Designing a minibinder against a DsrE family protein

The target is a DsrE family protein from Pseudomonadota.

Target sequence: MGTAKTLVVLGRHDHTEAMRVAAGLTIFGHAVRLILMGGPVADTPENAVQAESLELADVEPETTVPDQGLPYLDTAALAAALATAEAVISL

Starting binder sequence: QFINLSGYSPVVQSLIIRMINFAMLEPADLSEKQKRVLELQLKDIFRQLRERLPESEVEEIVKKVREVGPAGDFIYEVFEKNR

The predicted pose of the binder on its target:
Amino acid sequence: MGTAKTLVVLGRHDHTEAMRVAAGLTIFGHAVRLILMGGPVADTPENAVQAESLELADVEPETTVPDQGLPYLDTAALAAALATAEAVISL
Amino acid sequence: QFINLSGYSPVVQSLIIRMINFAMLEPADLSEKQKRVLELQLKDIFRQLRERLPESEVEEIVKKVREVGPAGDFIYEVFEKNR
């Protein structure tokens, strides 16, 4: 397992895929932040499966959308998160 | 020596590459939680492959992935459970 760095996954256009990728990256030993953007996560059976996967992987999703019941990142906090990332994956 | 990806769509190539990367993991290094995450990841990969390819071709791909690395048997076992 190489040097552990923060990887940031941005869920801009495909929240389901962003959740899946974030959970999967943890298996390789990386520290992963998932930041959901653009709107609320749809309440679907597939997204429920991905949320379970994130919980198992100890990834708590963050959001740039206010009032979603998730940790909220304003513009400055988002910029800070991106600045610490070794790699950013935008989905 | 590795799986020939030419002829597959970019989505299918991506799915196969994800399986190959998982196959290279050492199962003894994975916690029980990580194995459950991996199982969920694999179930989704198999679903997406089956949406795009005949079952016989999916099975052929998984059998080749089985031989790639230490977690190959685990991948094949998940595939068999979820036929």
């Amino acid at each position: 397992m190489g040097t552990a760095k923060t990887l940031v996954v941005l869920g801009r256009h495909d929240h389901t895929e962003a959740m899946r990728v974030a959970a999967g990256l943890t298996i390789f030993g990386h520290a992963v932040r998932l930041i959901l953007m653009g709107g609320p996560v749809a309440d679907t059976p597939e997204n429920a499966v991905q949320a379970e996967s994130l919980e198992l992987a100890d990834v708590e999703p963050e959001t740039t959308v206010p009032d979603q019941g998730l940790p909220y990142l304003d513009t400055a906090a988002l910029a800070a998160a991106l600045a610490t990332a070794e790699a950013v994956i935008s989905l | 020596q590795f799986i020939n990806l030419s002829g597959y769509s970019p989505v299918v190539q991506s799915l196969i590459i994800r399986m190959i990367n998982f196959a290279m993991l050492e199962p003894a290094d994975l916690s029980e939680k990580q194995k459950r995450v991996l199982e969920l990841q694999l179930k989704d990969i198999f679903r997406q492959l089956r949406e795009r390819l005949p079952e016989s071709e999916v099975e052929e791909i998984v059998k080749k992935v089985r031989e790639v690395g230490p977690a190959g048997d685990f991948i094949y076992e998940v595939f068999e459970k979820n036929r």

All structures and binding effects here are computed predictions, not experimental measurements.

Problem. Each design is compared with the reference, the best binder so far, initially the starting sequence. Binder Asp44, in helix 2, forms a salt bridge with target Arg20 and lies near the negative target Glu46. Would you expect D44P to destabilise the complex?

Solution. No, predicted stability stays about the same, and the reference is kept. Pro44 makes no lasting target contact, binder Arg47 loses its salt bridge to target Glu46, and binder Leu25 gains contact with target Ile27. These salt bridges appear to contribute little overall.

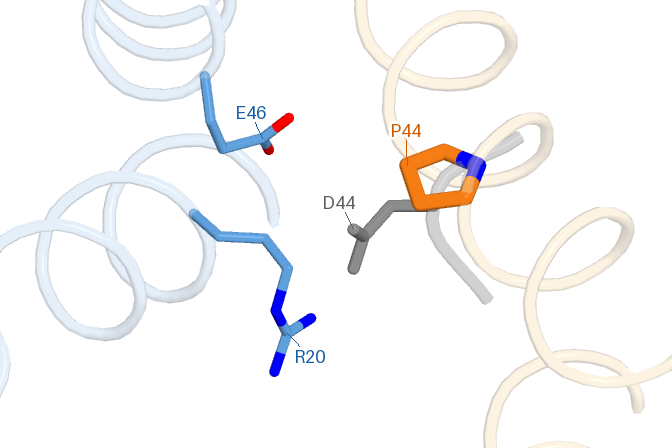
D44P beside target Arg20 and Glu46, with the old side chain in gray, the new one in orange and target residues in blue. Throughout, dashed lines are the polar contacts of just the one model drawn; only those that persist from model to model count as bonds in the text.

Problem. Binder Leu25, in a loop, rests against target Phe28. Is it true that L25D would leave binding unaffected?

Solution. No, predicted binding drops sharply. No reliable bound arrangement emerges, probably because a charged carboxylate is costly to strip of water and a poor partner for an aromatic face.

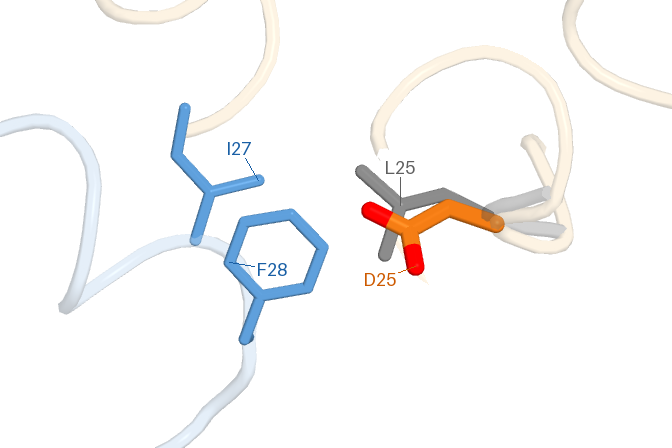
L25D overlaid on the reference pose, with target Ile27 and Phe28.

Problem. Binder Phe22, in helix 1, lies against target Ile27 and Phe28. Give a verdict on F22I: tighter, looser, or the same binding?

Solution. Much looser, by prediction, and the binder can no longer be placed with confidence. Isoleucine is also hydrophobic, so the reach and flat shape of the ring probably matter here.

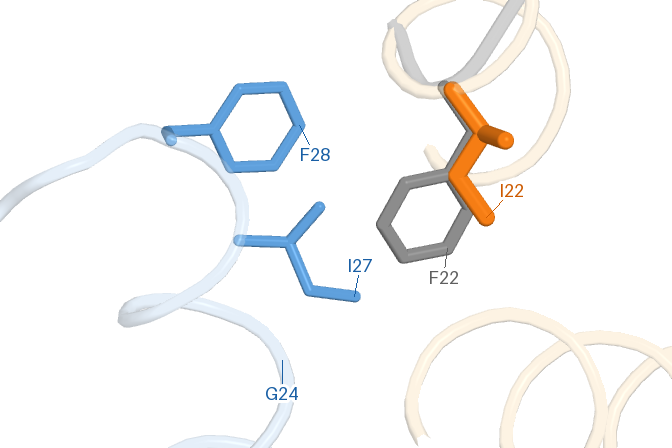
F22I overlaid on the reference pose, with target Gly24, Ile27 and Phe28.

Problem. Binder Val37, in helix 2, nestles among target Ala23, Ile27, Leu56 and Ala57. Would you expect V37M to destabilise the complex?

Solution. Yes, the complex is predicted to be greatly destabilised, with no dependable binding geometry. This nonpolar pocket seems to fit a compact valine and may lack room for the longer methionine.

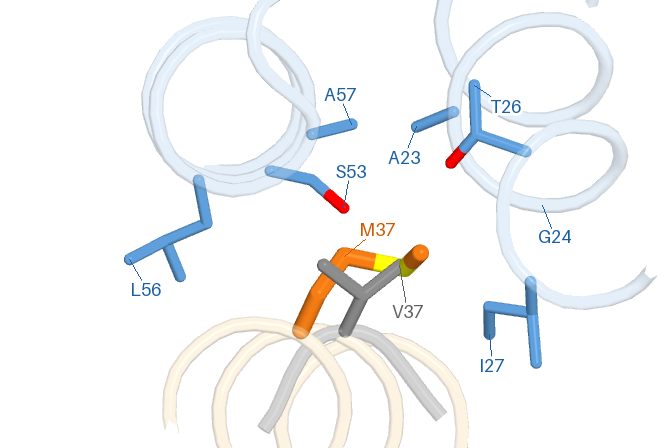
V37M among target Ala23, Ile27, Leu56, Ala57 and their neighbours.

Problem. Binder Asn21, in helix 1, leans on target Phe28. Is it true that N21F would leave binding unaffected?

Solution. No, binding is predicted to drop, and the binder's placement becomes uncertain. Two aromatic rings can pair well, but this position may not offer the space or angle they need.

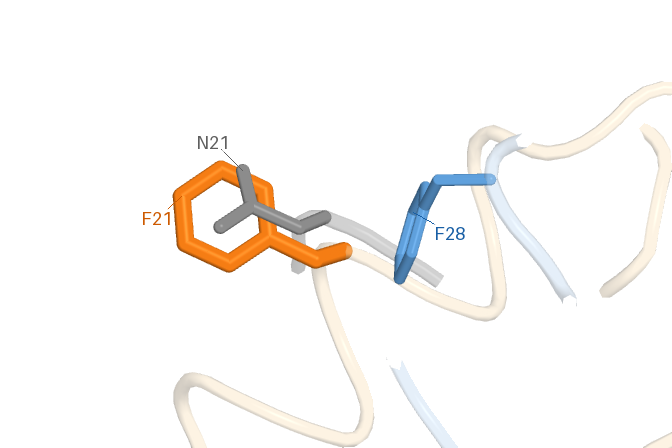
N21F beside target Phe28.

Problem. Binder Leu30, in a loop, only grazes target Ile27. Does L30W make binding tighter, looser, or the same?

Solution. Much looser in the prediction, which yields no convincing complex. The faint original contact does not explain so large a loss, though the bulky indole might crowd the interface or distort the loop.

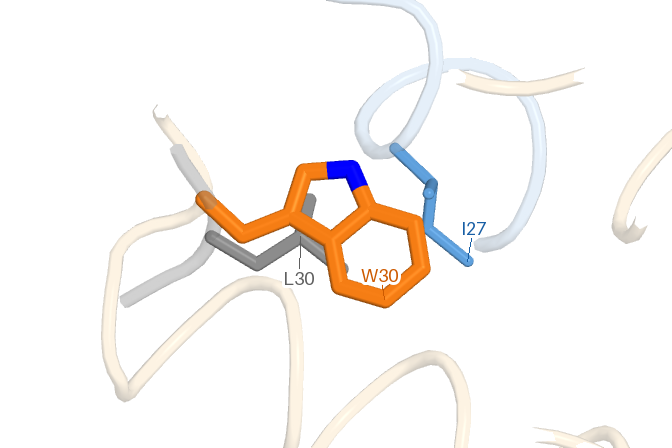
L30W beside target Ile27.

Problem. The reference still has Asn21 against target Phe28. Would you expect N21L to destabilise the complex?

Solution. Yes, predicted stability falls steeply, and no bound arrangement is trustworthy. Leucine is close to asparagine in size, so bulk alone is an unlikely cause. The polar amide may itself matter.

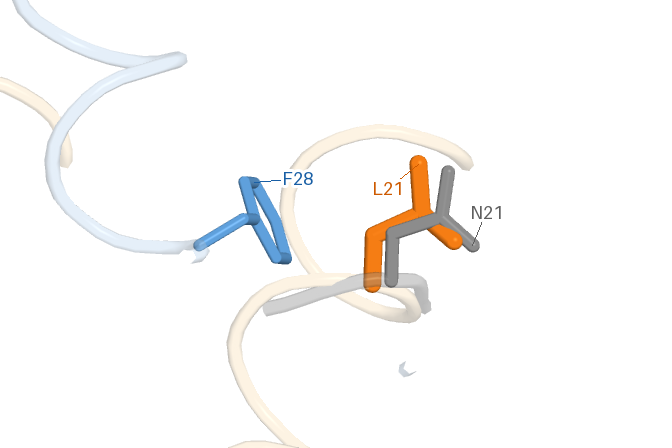
N21L beside target Phe28.

Problem. Return to binder Leu25, the loop residue touching target Phe28. Is it true that L25Q would leave binding unaffected?

Solution. No, computed binding drops. Gln25 still meets target Phe28, while binder Lys33, Gln34 and Leu40 gain contacts with target Asp58, Thr26 and Glu52, respectively. Binder Gln41 parts from target Gly24, and binder Asp44 from target Arg20. Neutral glutamine costs less than charged aspartate, which suggests that this position prefers a nonpolar side chain.

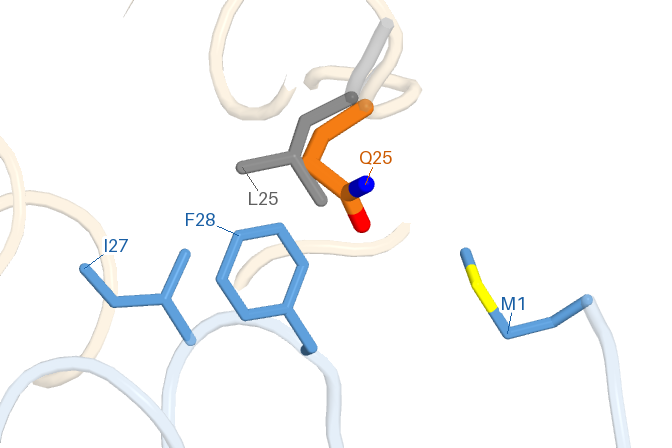
L25Q with target Met1, Ile27 and Phe28.

Problem. Alanine would remove the amide of binder Asn21, which sits against target Phe28. Give a verdict on N21A: tighter, looser, or the same?

Solution. Looser, according to the prediction. Ala21 scarcely reaches the target ring, so shortening the side chain seems to sacrifice a useful contact.

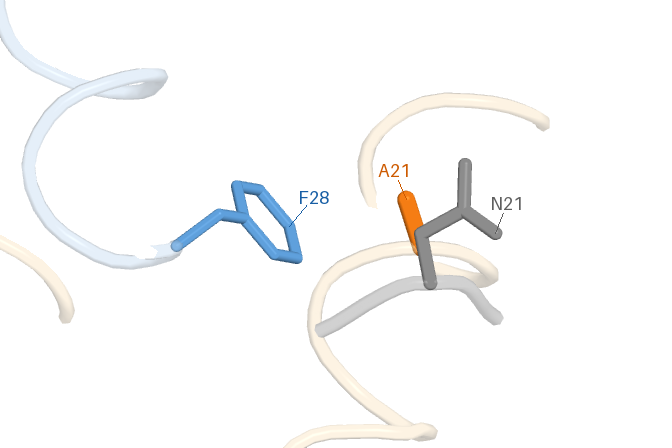
N21A beside target Phe28.

Problem. Binder Phe22 covers target Ile27 and Phe28 in the reference. Would you expect F22K to destabilise the complex?

Solution. Yes, the modelled complex is less stable. Lys22 finds no consistent partner, and binder Asp44 loses its salt bridge to target Arg20. New contacts elsewhere, including binder Leu25 with target Ile27, do not compensate. Lysine costs less than isoleucine, but neither appears able to replace the ring's broad packing surface.

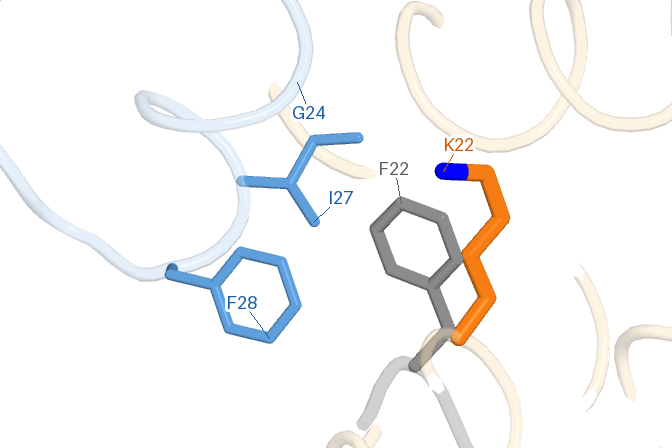
F22K with target Gly24, Ile27 and Phe28.

Problem. Glutamate would put a negative charge where binder Asn21 meets target Phe28. Is it true that N21E would leave binding unaffected?

Solution. No, binding is expected to drop. Glu21 only brushes target Phe28, although binder Leu40 gains contact with target Glu52. Aromatic, aliphatic, small and acidic replacements all fare worse, suggesting that asparagine's combination of size and polarity suits this spot. The contacts alone do not show why.

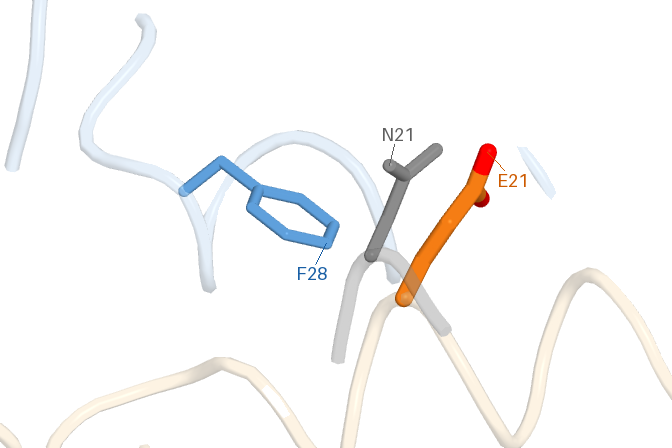
N21E beside target Phe28.

Problem. Binder Arg18, in helix 1, holds its positive charge close to that of target Arg20. Does R18E make binding tighter, looser, or the same?

Solution. Looser, by prediction. Glu18 does form a salt bridge with target Arg20, and binder Leu25 reaches target Met1, but binder Arg47 loses its bridge to target Glu46. The new charge pair may not repay the cost of shedding water and shifting nearby contacts.

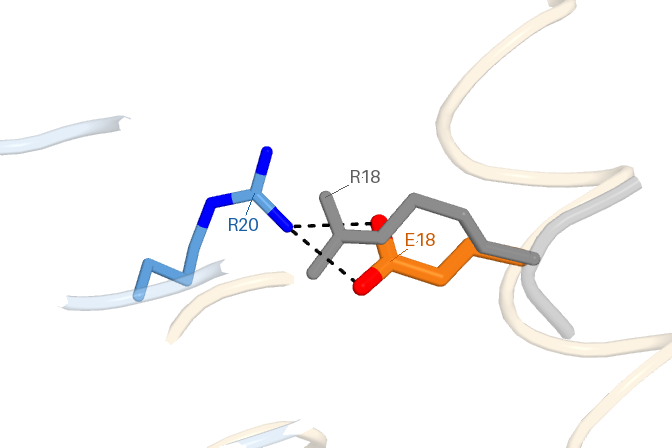
R18E beside target Arg20.

Problem. Binder Arg47, in helix 2, pairs with target Glu46 but also lies near the positive target Arg20. Would you expect R47L to destabilise the complex?

Solution. No, computed stability is about the same, and the substitution is not kept. Leu47 has no persistent target contact. An attraction and a repulsion disappear together, so they may cancel, or both may be weak.

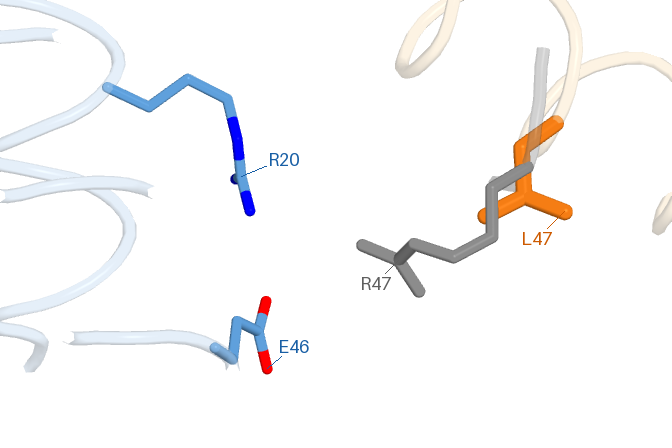
R47L with target Arg20 and Glu46.

Problem. Binder Gln48, in helix 2, makes only glancing contact with target Arg20. Is it true that Q48V would leave binding unaffected?

Solution. Yes, predicted binding is essentially unaffected, and the starting sequence remains the reference. Val48 does not steadily engage the target, so this position is probably peripheral.

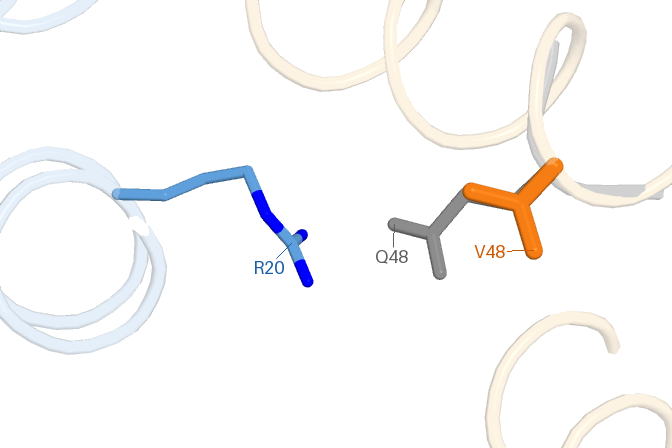
Q48V beside target Arg20.

Problem. Binder Gln34, in helix 2, lightly touches target Thr26 and Ile27. Give a verdict on Q34R: tighter, looser, or the same?

Solution. Tighter in the prediction, and this design becomes the reference. Arg34 lies against target Ile27 and hydrogen bonds to its backbone. Binder Gln41 trades contact with target Gly24 for target Ile27 and a hydrogen bond to target Ser53. Binder Leu40 reaches target Glu52, while binder Asp44 lets go of target Arg20. Arginine probably helps because its long stem can cover nonpolar surface while its tip reaches a backbone carbonyl near the end of a target helix.

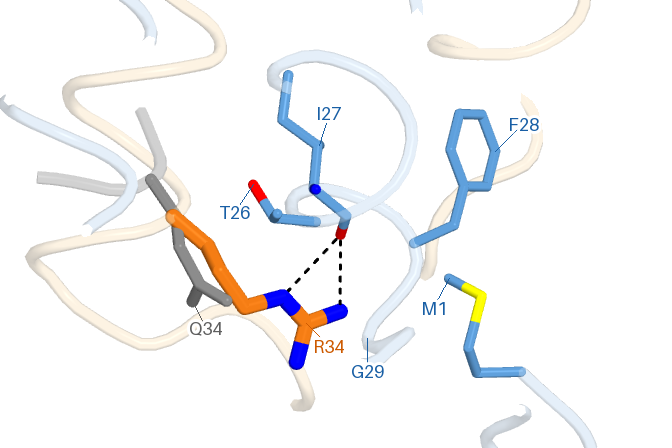
Q34R with target Met1, Thr26, Ile27, Phe28 and Gly29.

Problem. In the reference carrying Q34R, binder Arg18 presses against target Arg20 despite their like charges. Would you expect R18S to destabilise the complex?

Solution. No, the complex is predicted to be greatly stabilised, and Q34R+R18S becomes the reference. Ser18 hydrogen bonds to target Arg20, binder Leu15 settles against that arginine, and binder Ser14 hydrogen bonds to target Glu17 and Arg20. Some contacts go: binder Arg34 loses its backbone hydrogen bond, binder Val37 leaves target Ala23, and binder Gln41 leaves target Ile27.

A small neutral side chain probably relieves the repulsion and lets helix 1 sit closer. Glutamate also removes the like charge yet fares poorly, so size may matter, although that design lacks Q34R.

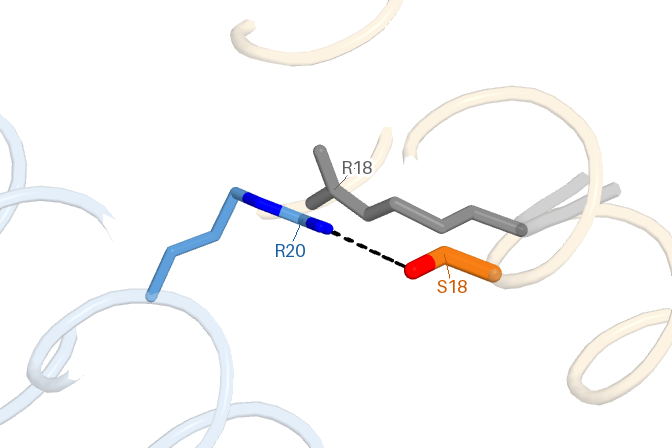
R18S beside target Arg20.

Problem. In the new reference, binder Lys33, in helix 2, forms a salt bridge with Asp58 in a target loop. Is it true that K33L would leave binding unaffected?

Solution. No, predicted binding drops sharply, and the reference stands. The binder has no well-defined position on the target. Leucine cannot pair with the carboxylate, which suggests that this salt bridge, or at least a polar residue here, is important.

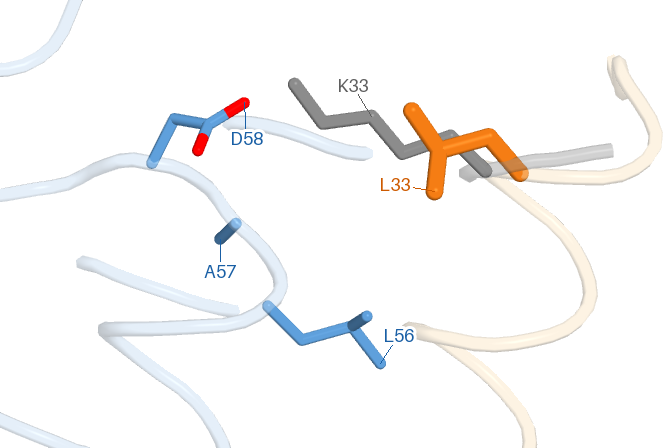
K33L overlaid on the reference pose, with target Leu56, Ala57 and Asp58.

The best design overall is Q34R+R18S. It is predicted to bind far better than the starting sequence, and its interface is modelled with confidence.

Final binder sequence: QFINLSGYSPVVQSLIISMINFAMLEPADLSEKRKRVLELQLKDIFRQLRERLPESEVEEIVKKVREVGPAGDFIYEVFEKNR

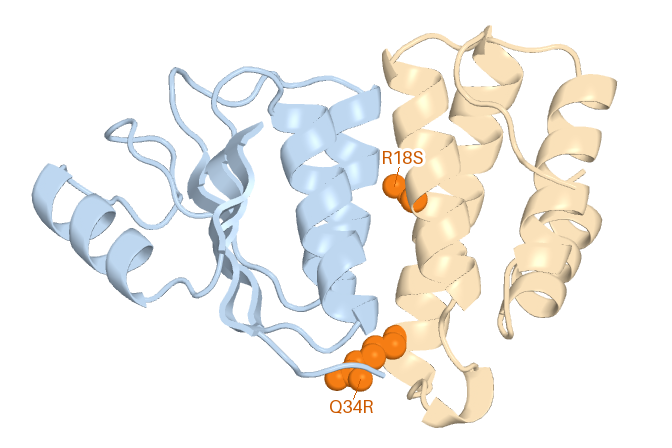
The whole final complex, with the target in pale blue, the binder in pale orange and the side chains changed by Q34R+R18S as orange spheres.

The predictions favour a binder that covers target Ile27 and Phe28 with closely fitting nonpolar side chains: an aromatic ring at binder position 22, supported by leucines at 25 and 38. They also favour a compact valine at 37 against target Ile27, Leu56 and Ala57, and keeping binder Asn21 and Leu30, the latter now touching target Met1.

Around this core, they favour a small polar residue at binder position 18, which joins binder Ser14 and Leu15 around target Arg20. Arginine is preferred at 34, against target Ile27, and lysine at 33, opposite target Asp58. Binder Gln41 hydrogen bonds to target Ser53 and the backbone of target Arg20, though no substitution tests its value. Binder positions 44, 47 and 48 each tolerate the one substitution tried in the starting sequence.

The changes to avoid in the binder, by these predictions, are extra bulk at 30 or 37, polar residues at 25, loss of the ring at 22, replacement of Asn21, a nonpolar residue at 33, and a long charged side chain of either sign at 18.